# Designing a minibinder for archaeal ribosomal protein L6

How can a small helical protein hold on to a surface where oily and charged groups lie side by side? On the archaeal 50S ribosomal protein L6, this site mixes two aromatic rings and several small nonpolar side chains with glutamates and arginines. A binder has to cover the former without leaving the latter buried and unpaired.

The target sequence is: MKKKIEEVVELGEGVEASYSEGMLKLRKGDVELERKLFSPEIKIEVSDGKIRIFCERGNKNQLKKIKTFRGHVENMLKGLDKEFEYVLEICSVHFPMNVSVEGQELVIKNFLGEKIPRRARILPGVKVEVKGNNVVVSSHSIEAAGQTAANIELATRVRKRDRRIFQDGIYITAKPE

The starting binder, 73 residues long, is: SAEEEARMHVLRILRYFFHRFIEDEGARTLAEKERAGERFMREIPEGMREFMRAFGVSIPLEEVREFLFRSLQ

Modelled complex:
């Protein structure tokens, strides 16, 4: 059975929003975020300090997608006020790693004794800071922070993994809520 | 303190591997995860001691067990 399904998200004070060609843009002060939110049967309207996410005739599939879109909008709103933070832990059991930020890359030297450094791309708008045994990745965009954290963890990926041996690597140990 | 930070660093990494082990076992229910966690504790006690030694940290395995199993909630 198909029926109208609607979710409404309040923008809050000081938030500017627009939706065009499947792209939602939010701005508050100097922070601007955008994300593609498009599905053929789901409509998004911005008016009167609210974002409406709805489907005129939807079933369980559209309900699921609408709730997902709402979640993304809520994360974008949270990101306008504060940065999302991922924490990675540097695990150097066998070979001391030298980890540093060089431009738009995290550079990892001496991984498993390798002479060629491993590198992880840092996405635009993402701040990466090496603090002792921690790598802290933060951004107003949860998506950009998460992707950068994933890039870092994957940079120390090894071809063979023995579940009984703890491997050197840089691992995500804390995610934003 | 620096000592407490080192202990938490080690514990968080052990937690990462604990959950990866459980995921690799295909455990989905809490009971299944607890059984996989018992296998983890049985199969890698030497590995855990070597790991802690490499970081200059000594945590009784009973305390490590409590930390790891609490994380299943």
């Amino acid at each position: 059975m198909k029926k109208k399904i609607e979710e409404v998200v309040e923008l809050g004070e000081g938030v500017e929003a627009s939706y065009s060609e499947g792209m939602l843009k939010l701005r508050k002060g100097d922070v601007e975020l955008e994300r593609k939110l498009f599905s053929p049967e789901i409509k998004i309207e911005v008016s009167d300090g609210k974002i409406r996410i709805f489907c005129e005739r939807g079933n369980k599939n559209q309900l699921k997608k609408i709730k997902t879109f709402r979640g993304h909008v809520e994360n974008m709103l949270k990101g306008l006020d504060k940065e999302f933070e991922y924490v990675l832990e540097i695990c150097s059991v066998h070979f001391p790693m030298n980890v540093s930020v060089e431009g738009q890359e995290l550079v990892i030297k001496n991984f498993l004794g390798e002479k060629i450094p491993r590198r992880a791309r840092i996405l635009p708008g993402v701040k990466v800071e090496v603090k002792g045994n921690n790598v802290v990745v933060s951004s107003h965009s949860i998506e950009a922070a998460g992707q950068t954290a994933a890039n870092i963890e994957l940079a120390t990926r090894v071809r063979k993994r023995d579940r009984r041996i703890f491997q050197d690597g840089i691992y995500i140990t804390a995610k934003p809520e | 303190s620096a000592e407490e930070e080192a202990r938490m660093h080690v514990l968080r990494i052990l937690r990462y591997f604990f959950h990866r082990f459980i995921e690799d076992e295909g455990a989905r229910t809490l009971a299944e995860k607890e059984r996989a966690g018992e296998r983890f504790m049985r199969e890698i006690p030497e590995g855990m001691r070597e790991f802690m030694r490499a970081f200059g940290v000594s945590i009784p395995l009973e305390e490590v067990r409590e930390f790891l199993f609490r994380s299943l909630q």

All structures here are computed, and the effect of each sequence change is inferred from how a prediction rates the interface, with nothing measured. Each variant is made from the running best and is carried forward only if it comes out ahead.

## The aromatic center and its charged rim

What happens with Phe17Tyr, where the first helix of the binder meets target Phe166 and Tyr171? The variant scores far below the starting design, and no reliable pose emerges. Tyrosine adds only a hydroxyl, so this spot may lack either room or a partner for a polar group.

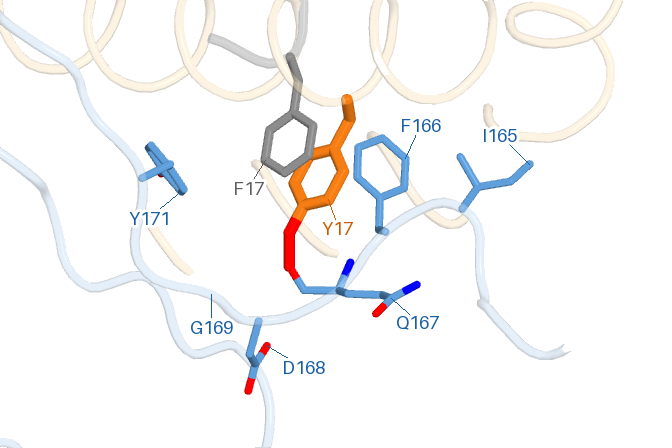
Phe17Tyr near target Phe166 and Tyr171, with the old side chain gray, the new one orange and target residues blue. Dashes in these pictures mark polar contacts in a single prediction; the description keeps to bonds found in a majority of the models.

What about Phe17Gln, at that same ring, together with Phe51Met, where the second helix touches target Cys91, Val93 and Phe166? The pair comes out far behind, with the binder's placement uncertain. Trading two broad rings for flexible chains probably weakens the nonpolar center, though the blame cannot be divided.

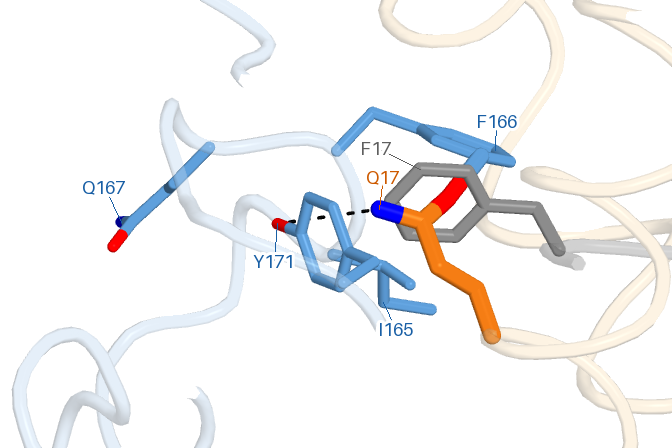
Phe17Gln with target Ile165, Phe166, Gln167 and Tyr171.

How does the binder fare with Asp24Glu and Met48Trp, whose original residues touch target Arg163 and Phe166, respectively? The prediction is essentially unchanged. Trp48 still meets Phe166, while Glu24 finds no steady partner. Binder Phe17 and Phe40 reach target Ile165, but binder Ile44 leaves target Arg164, so gains and losses may cancel.

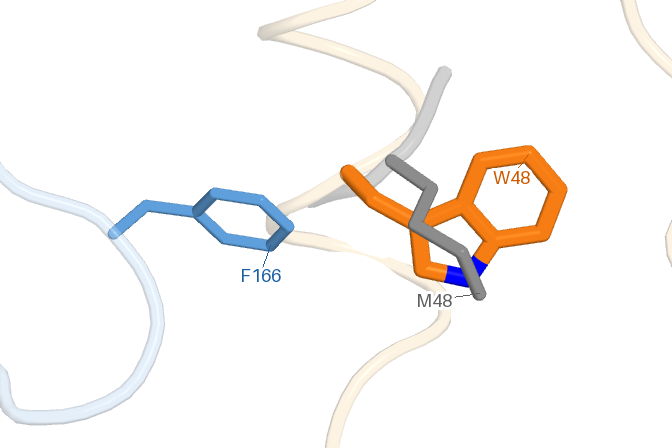
Met48Trp beside target Phe166.

Binder Arg20 lies near another positive charge, target Arg161, so what does Arg20Glu do? It is predicted to impair binding severely, and the complex has no dependable arrangement. Reversing the charge looks attractive on paper, but one nearby like charge is apparently a poor guide to what this position needs.

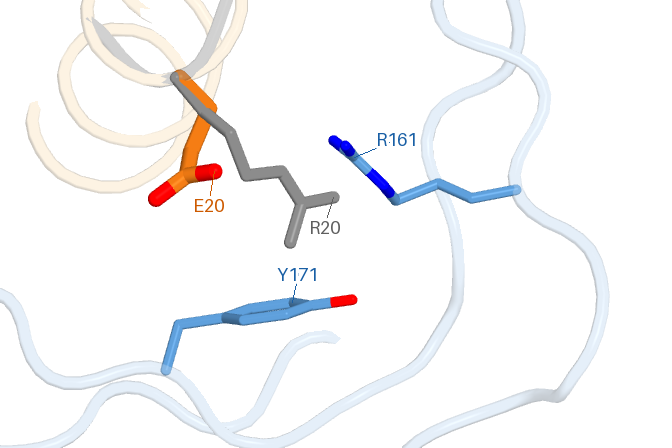
Arg20Glu overlaid on the earlier pose, with target Arg161 and Tyr171.

## Along the target's strands

What follows from Phe55His, at a second-helix ring resting against target Cys91 and Val93? It scores level with the starting design. His55 gives up those contacts and hydrogen-bonds to the backbone of target Ser92, while binder Glu43 gains a salt bridge to target Arg164. These polar links may offset the lost packing.

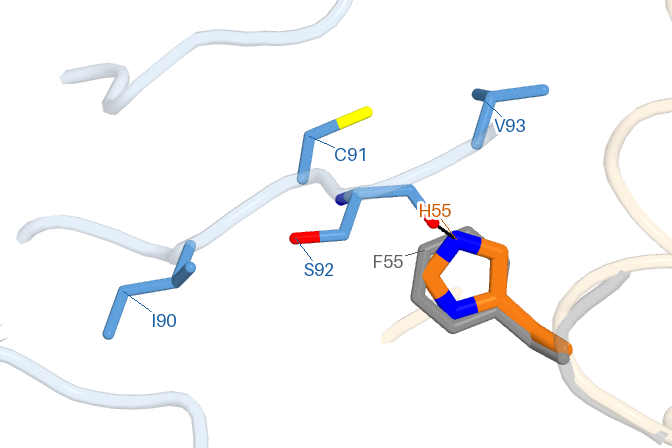
Phe55His with target Ile90, Cys91, Ser92 and Val93.

Binder Tyr16 hydrogen-bonds to target Glu153 and touches Tyr171, while binder Phe21 touches target Arg163; how do Tyr16Ile and Phe21Tyr fare together? The modelled interaction gets much weaker and the pose becomes unreliable. Isoleucine has neither the ring nor the hydroxyl of Tyr16, a plausible cost, although the added hydroxyl at position 21 could also matter.

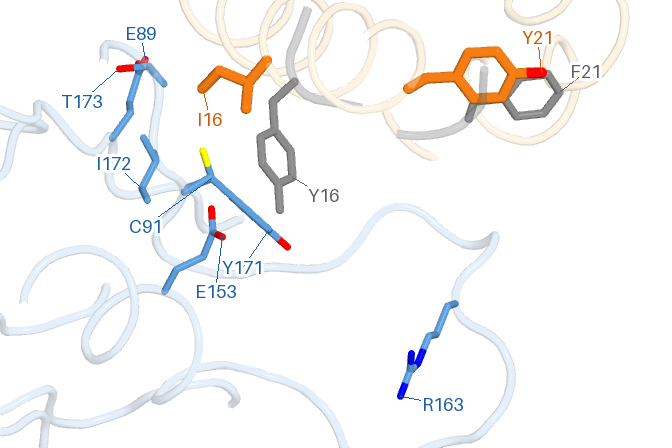
Tyr16Ile and Phe21Tyr with target Glu153, Arg163 and Tyr171.

What of His9Tyr with Ile13Val, given that His9 hydrogen-bonds to target Glu89 and the Ile90 backbone, and Ile13 touches Glu89 and Cys91? This variant falls far behind, without a trustworthy pose. Tyrosine is unlikely to reproduce histidine's bonding geometry, and valine may leave a gap; either could be responsible.

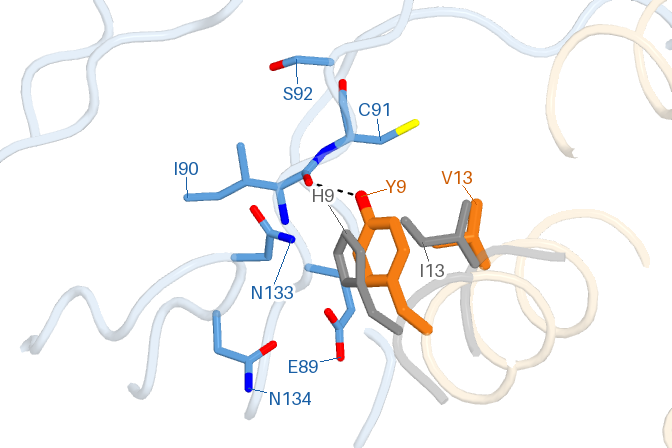
His9Tyr and Ile13Val with target Glu89, Ile90, Cys91 and Asn133.

## The second helix and the target's loops

What happens when Asp24Glu, beside target Arg163, is paired with Gly47Leu, at a residue that only grazes target Phe166? The pair is predicted to improve binding and becomes the running best. Leu47 now lies against Phe166, and Glu24 forms a salt bridge with Arg163 as binder Glu25 loses its own. Binder Arg20 also settles against Arg163.

Leucine offers nonpolar surface and favors a helix more than glycine does, which may explain the gain. Neither replacement is tested alone, however, and Asp24Glu has already appeared in a neutral pair.

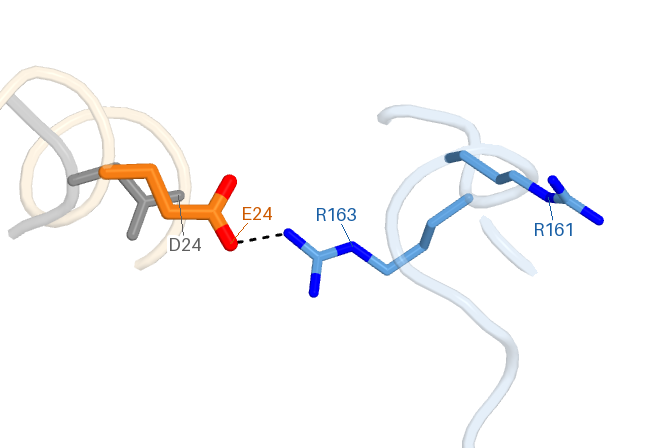
Asp24Glu with target Arg161 and Arg163.

How does the running best respond to Thr29Ser, in a binder loop with no lasting target contact, plus Phe55Gln, at a ring now touching target Cys91? It scores below its parent. Ser29 stays clear of the target, Gln55 hydrogen-bonds to the backbone of target Ser92, and binder Phe17 loses Cys91. Histidine made the same bond without penalty, so a ring may matter here, though the loop replacement could contribute.

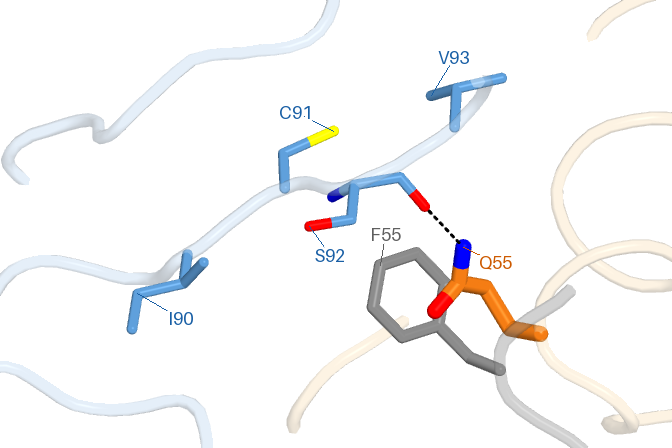
Phe55Gln with target Ile90, Cys91, Ser92 and Val93.

What does Ile44Asn do, at a second-helix residue now touching target Ile165 and Phe166? The modelled interaction gets stronger, and this variant becomes the running best. Asn44 keeps only the Phe166 contact, while binder Phe55 regains target Val93. The contacts do not clearly explain the gain; perhaps the helix seats better with a less bulky residue here.

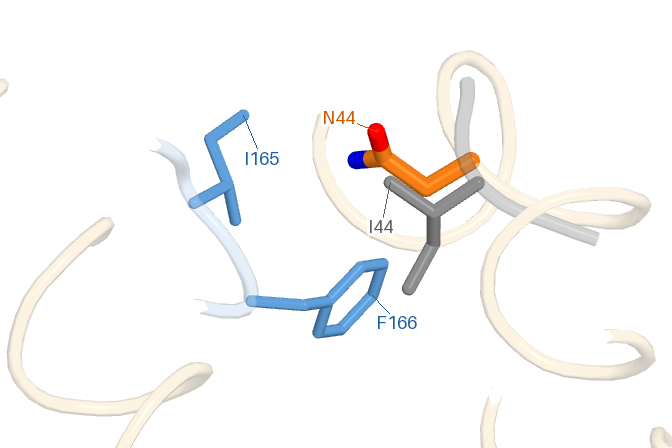
Ile44Asn beside target Ile165 and Phe166.

## The first helix and its neighbors

How do Ile13Leu, against target Glu89 and Cys91, and Ala54Ser, just brushing target Val93, work together? They come out ahead in the prediction, and both are carried forward. Each new residue keeps its predecessor's contacts, and binder Phe40 gains target Ile165. Leucine's different branching might fit better, but the contacts say little and the credit belongs to the pair.

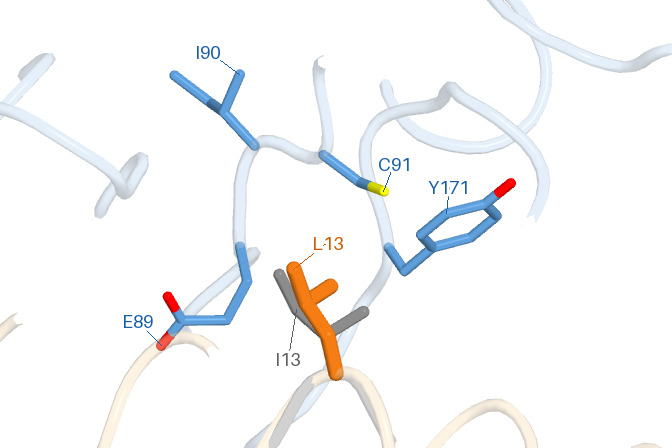
Ile13Leu with target Glu89, Ile90, Cys91 and Tyr171.

What about Leu13Phe, at that same spot beside target Glu89 and Cys91? It scores far below the running best. Phe13 touches more of the target, adding Ile90 and Tyr171, but binder His9 loses its hydrogen bond to the Ile90 backbone and its contact with Asn133, and binder Phe17 loses Cys91. The larger ring seems to crowd its neighbors out of place.

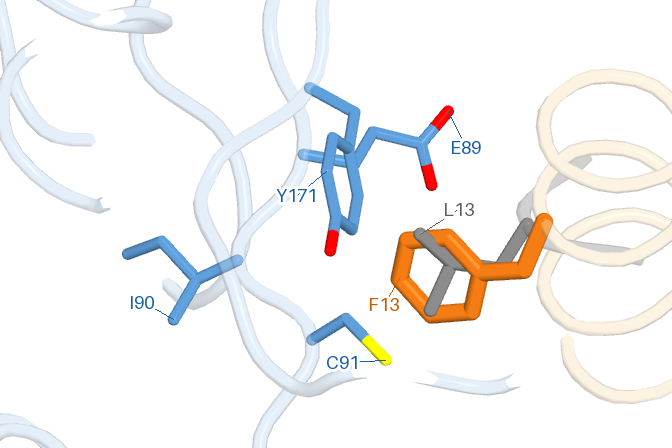
Leu13Phe with target Glu89, Ile90, Cys91 and Tyr171.

Binder Arg15 makes slight contact with target Thr173, and binder Arg20 lies against target Arg163; what comes of Arg15Gln with Arg20Met? Predicted binding is greatly impaired, and the pose is uncertain. Methionine keeps a long chain but lacks arginine's flat, charged tip, which may be needed at position 20. The two lost charges cannot be judged separately.

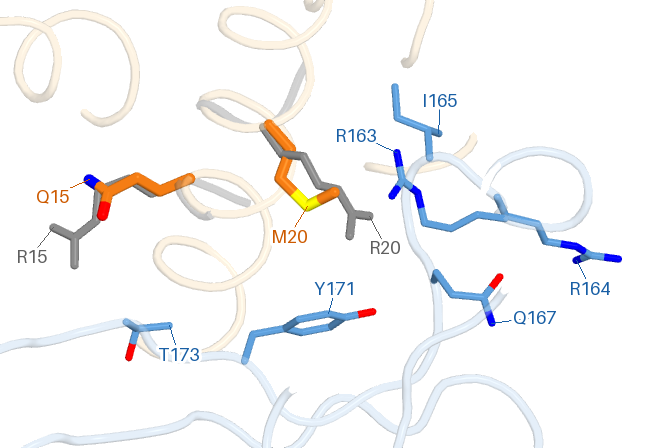
Arg20Met and Arg15Gln overlaid on the earlier pose, with target Arg163, Tyr171 and Thr173.

What is the effect of Tyr16Trp, where the binder's ring now touches only target Tyr171? The variant lands far behind, with no convincing placement on the target. Alongside the earlier isoleucine variant, this suggests that tyrosine's particular shape or hydroxyl matters, and that being aromatic is not enough.

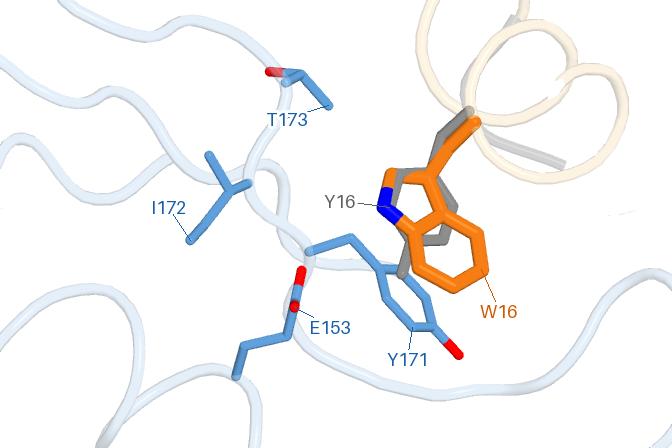
Tyr16Trp overlaid on the earlier pose, with target Glu153, Tyr171 and Thr173.

How does Arg20Trp fare, in place of the arginine lying against target Arg163? The modelled interaction weakens sharply. Trp20 spreads across target Arg163, Arg164 and Ile165, but binder Glu24 loses its salt bridge to Arg163. Arginine may support a local polar arrangement that extra packing cannot replace.

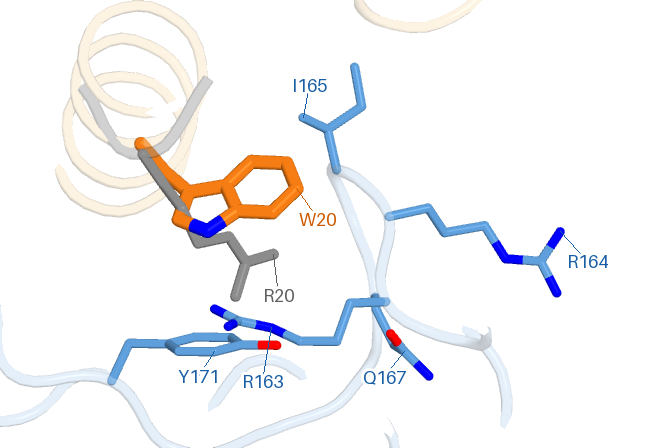
Arg20Trp with target Arg163, Arg164 and Ile165.

## The nonpolar patch and the arginine loop

What happens with Phe51Leu and Phe55His, when both rings cover target Cys91 and Val93 and Phe51 also reaches Phe166? The pair scores far below the running best. Leu51 retains only Phe166, and His55 merely skims target Ile90 and Ser92. Uncovering Cys91 is a likely cost. Phe55His alone was neutral in the starting design, so suspicion falls on Phe51Leu or on the combination.

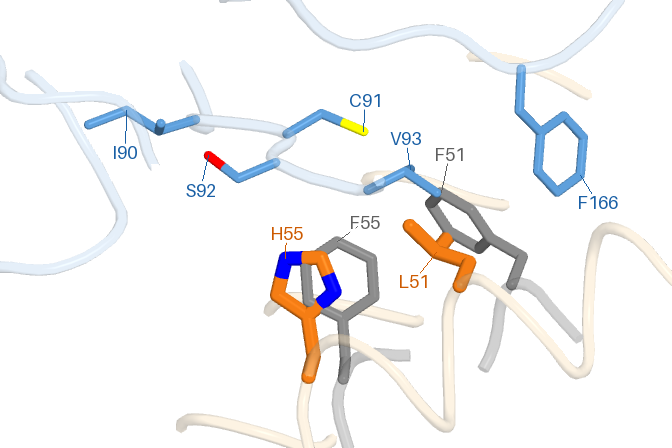
Phe51Leu and Phe55His with target Cys91, Ser92, Val93 and Phe166.

What does Arg20Glu do in this background, where the arginine's like-charged neighbor is target Arg163? Again it comes out far behind, and the binder has no well-defined pose. Acidic, aliphatic and aromatic replacements have all fared badly, suggesting that arginine's reach and polar tip together outweigh any repulsion.

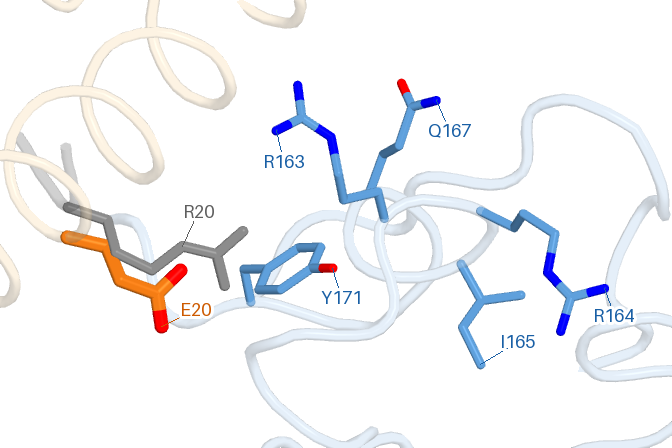
Arg20Glu with target Arg163, Arg164, Ile165 and Tyr171.

## What this target wants

The best design overall carries Ile13Leu, Asp24Glu, Ile44Asn, Gly47Leu and Ala54Ser. It scores far above the start, and its interface is predicted with confidence.

Its sequence is: SAEEEARMHVLRLLRYFFHRFIEEEGARTLAEKERAGERFMRENPELMREFMRSFGVSIPLEEVREFLFRSLQ

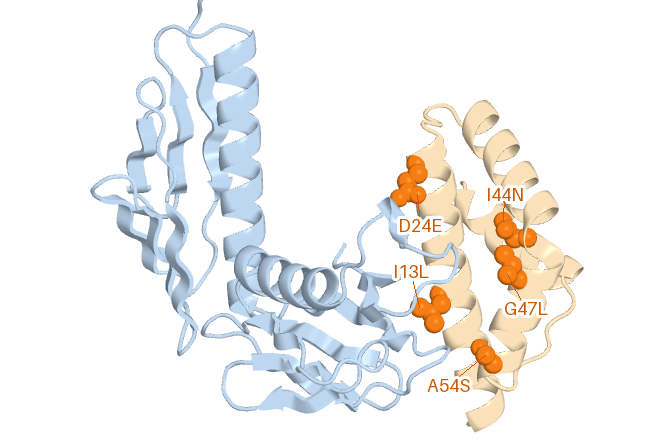
The final complex, with the target pale blue, the binder pale orange and side chains that differ from the start as orange spheres.

The predictions favor a largely nonpolar enclosure for target Phe166, built from binder Leu14, Phe17, Phe40, Leu47, Met48 and Phe51, with room for a small polar residue at 44. They favor phenylalanine at 17 and at 51, both spanning target Cys91 and Phe166. Position 55 is more forgiving, accepting histidine when Phe51 is present.

Along the target's strands, the favored binder has His9 hydrogen-bonding to Glu89 and the Ile90 backbone, Arg12 pairing with Glu89, a medium aliphatic side chain at 13, and Tyr16 against Tyr171. Beside target Arg163, it keeps Arg20 and supplies a salt bridge from Glu24.

The predictions argue against larger rings at binder positions 13 and 16, polar groups at 17, and giving up both phenylalanines over target Val93. They also disfavor replacing Arg20 just because a like charge is near, or choosing a side chain for its extra contacts when its neighbors lose theirs.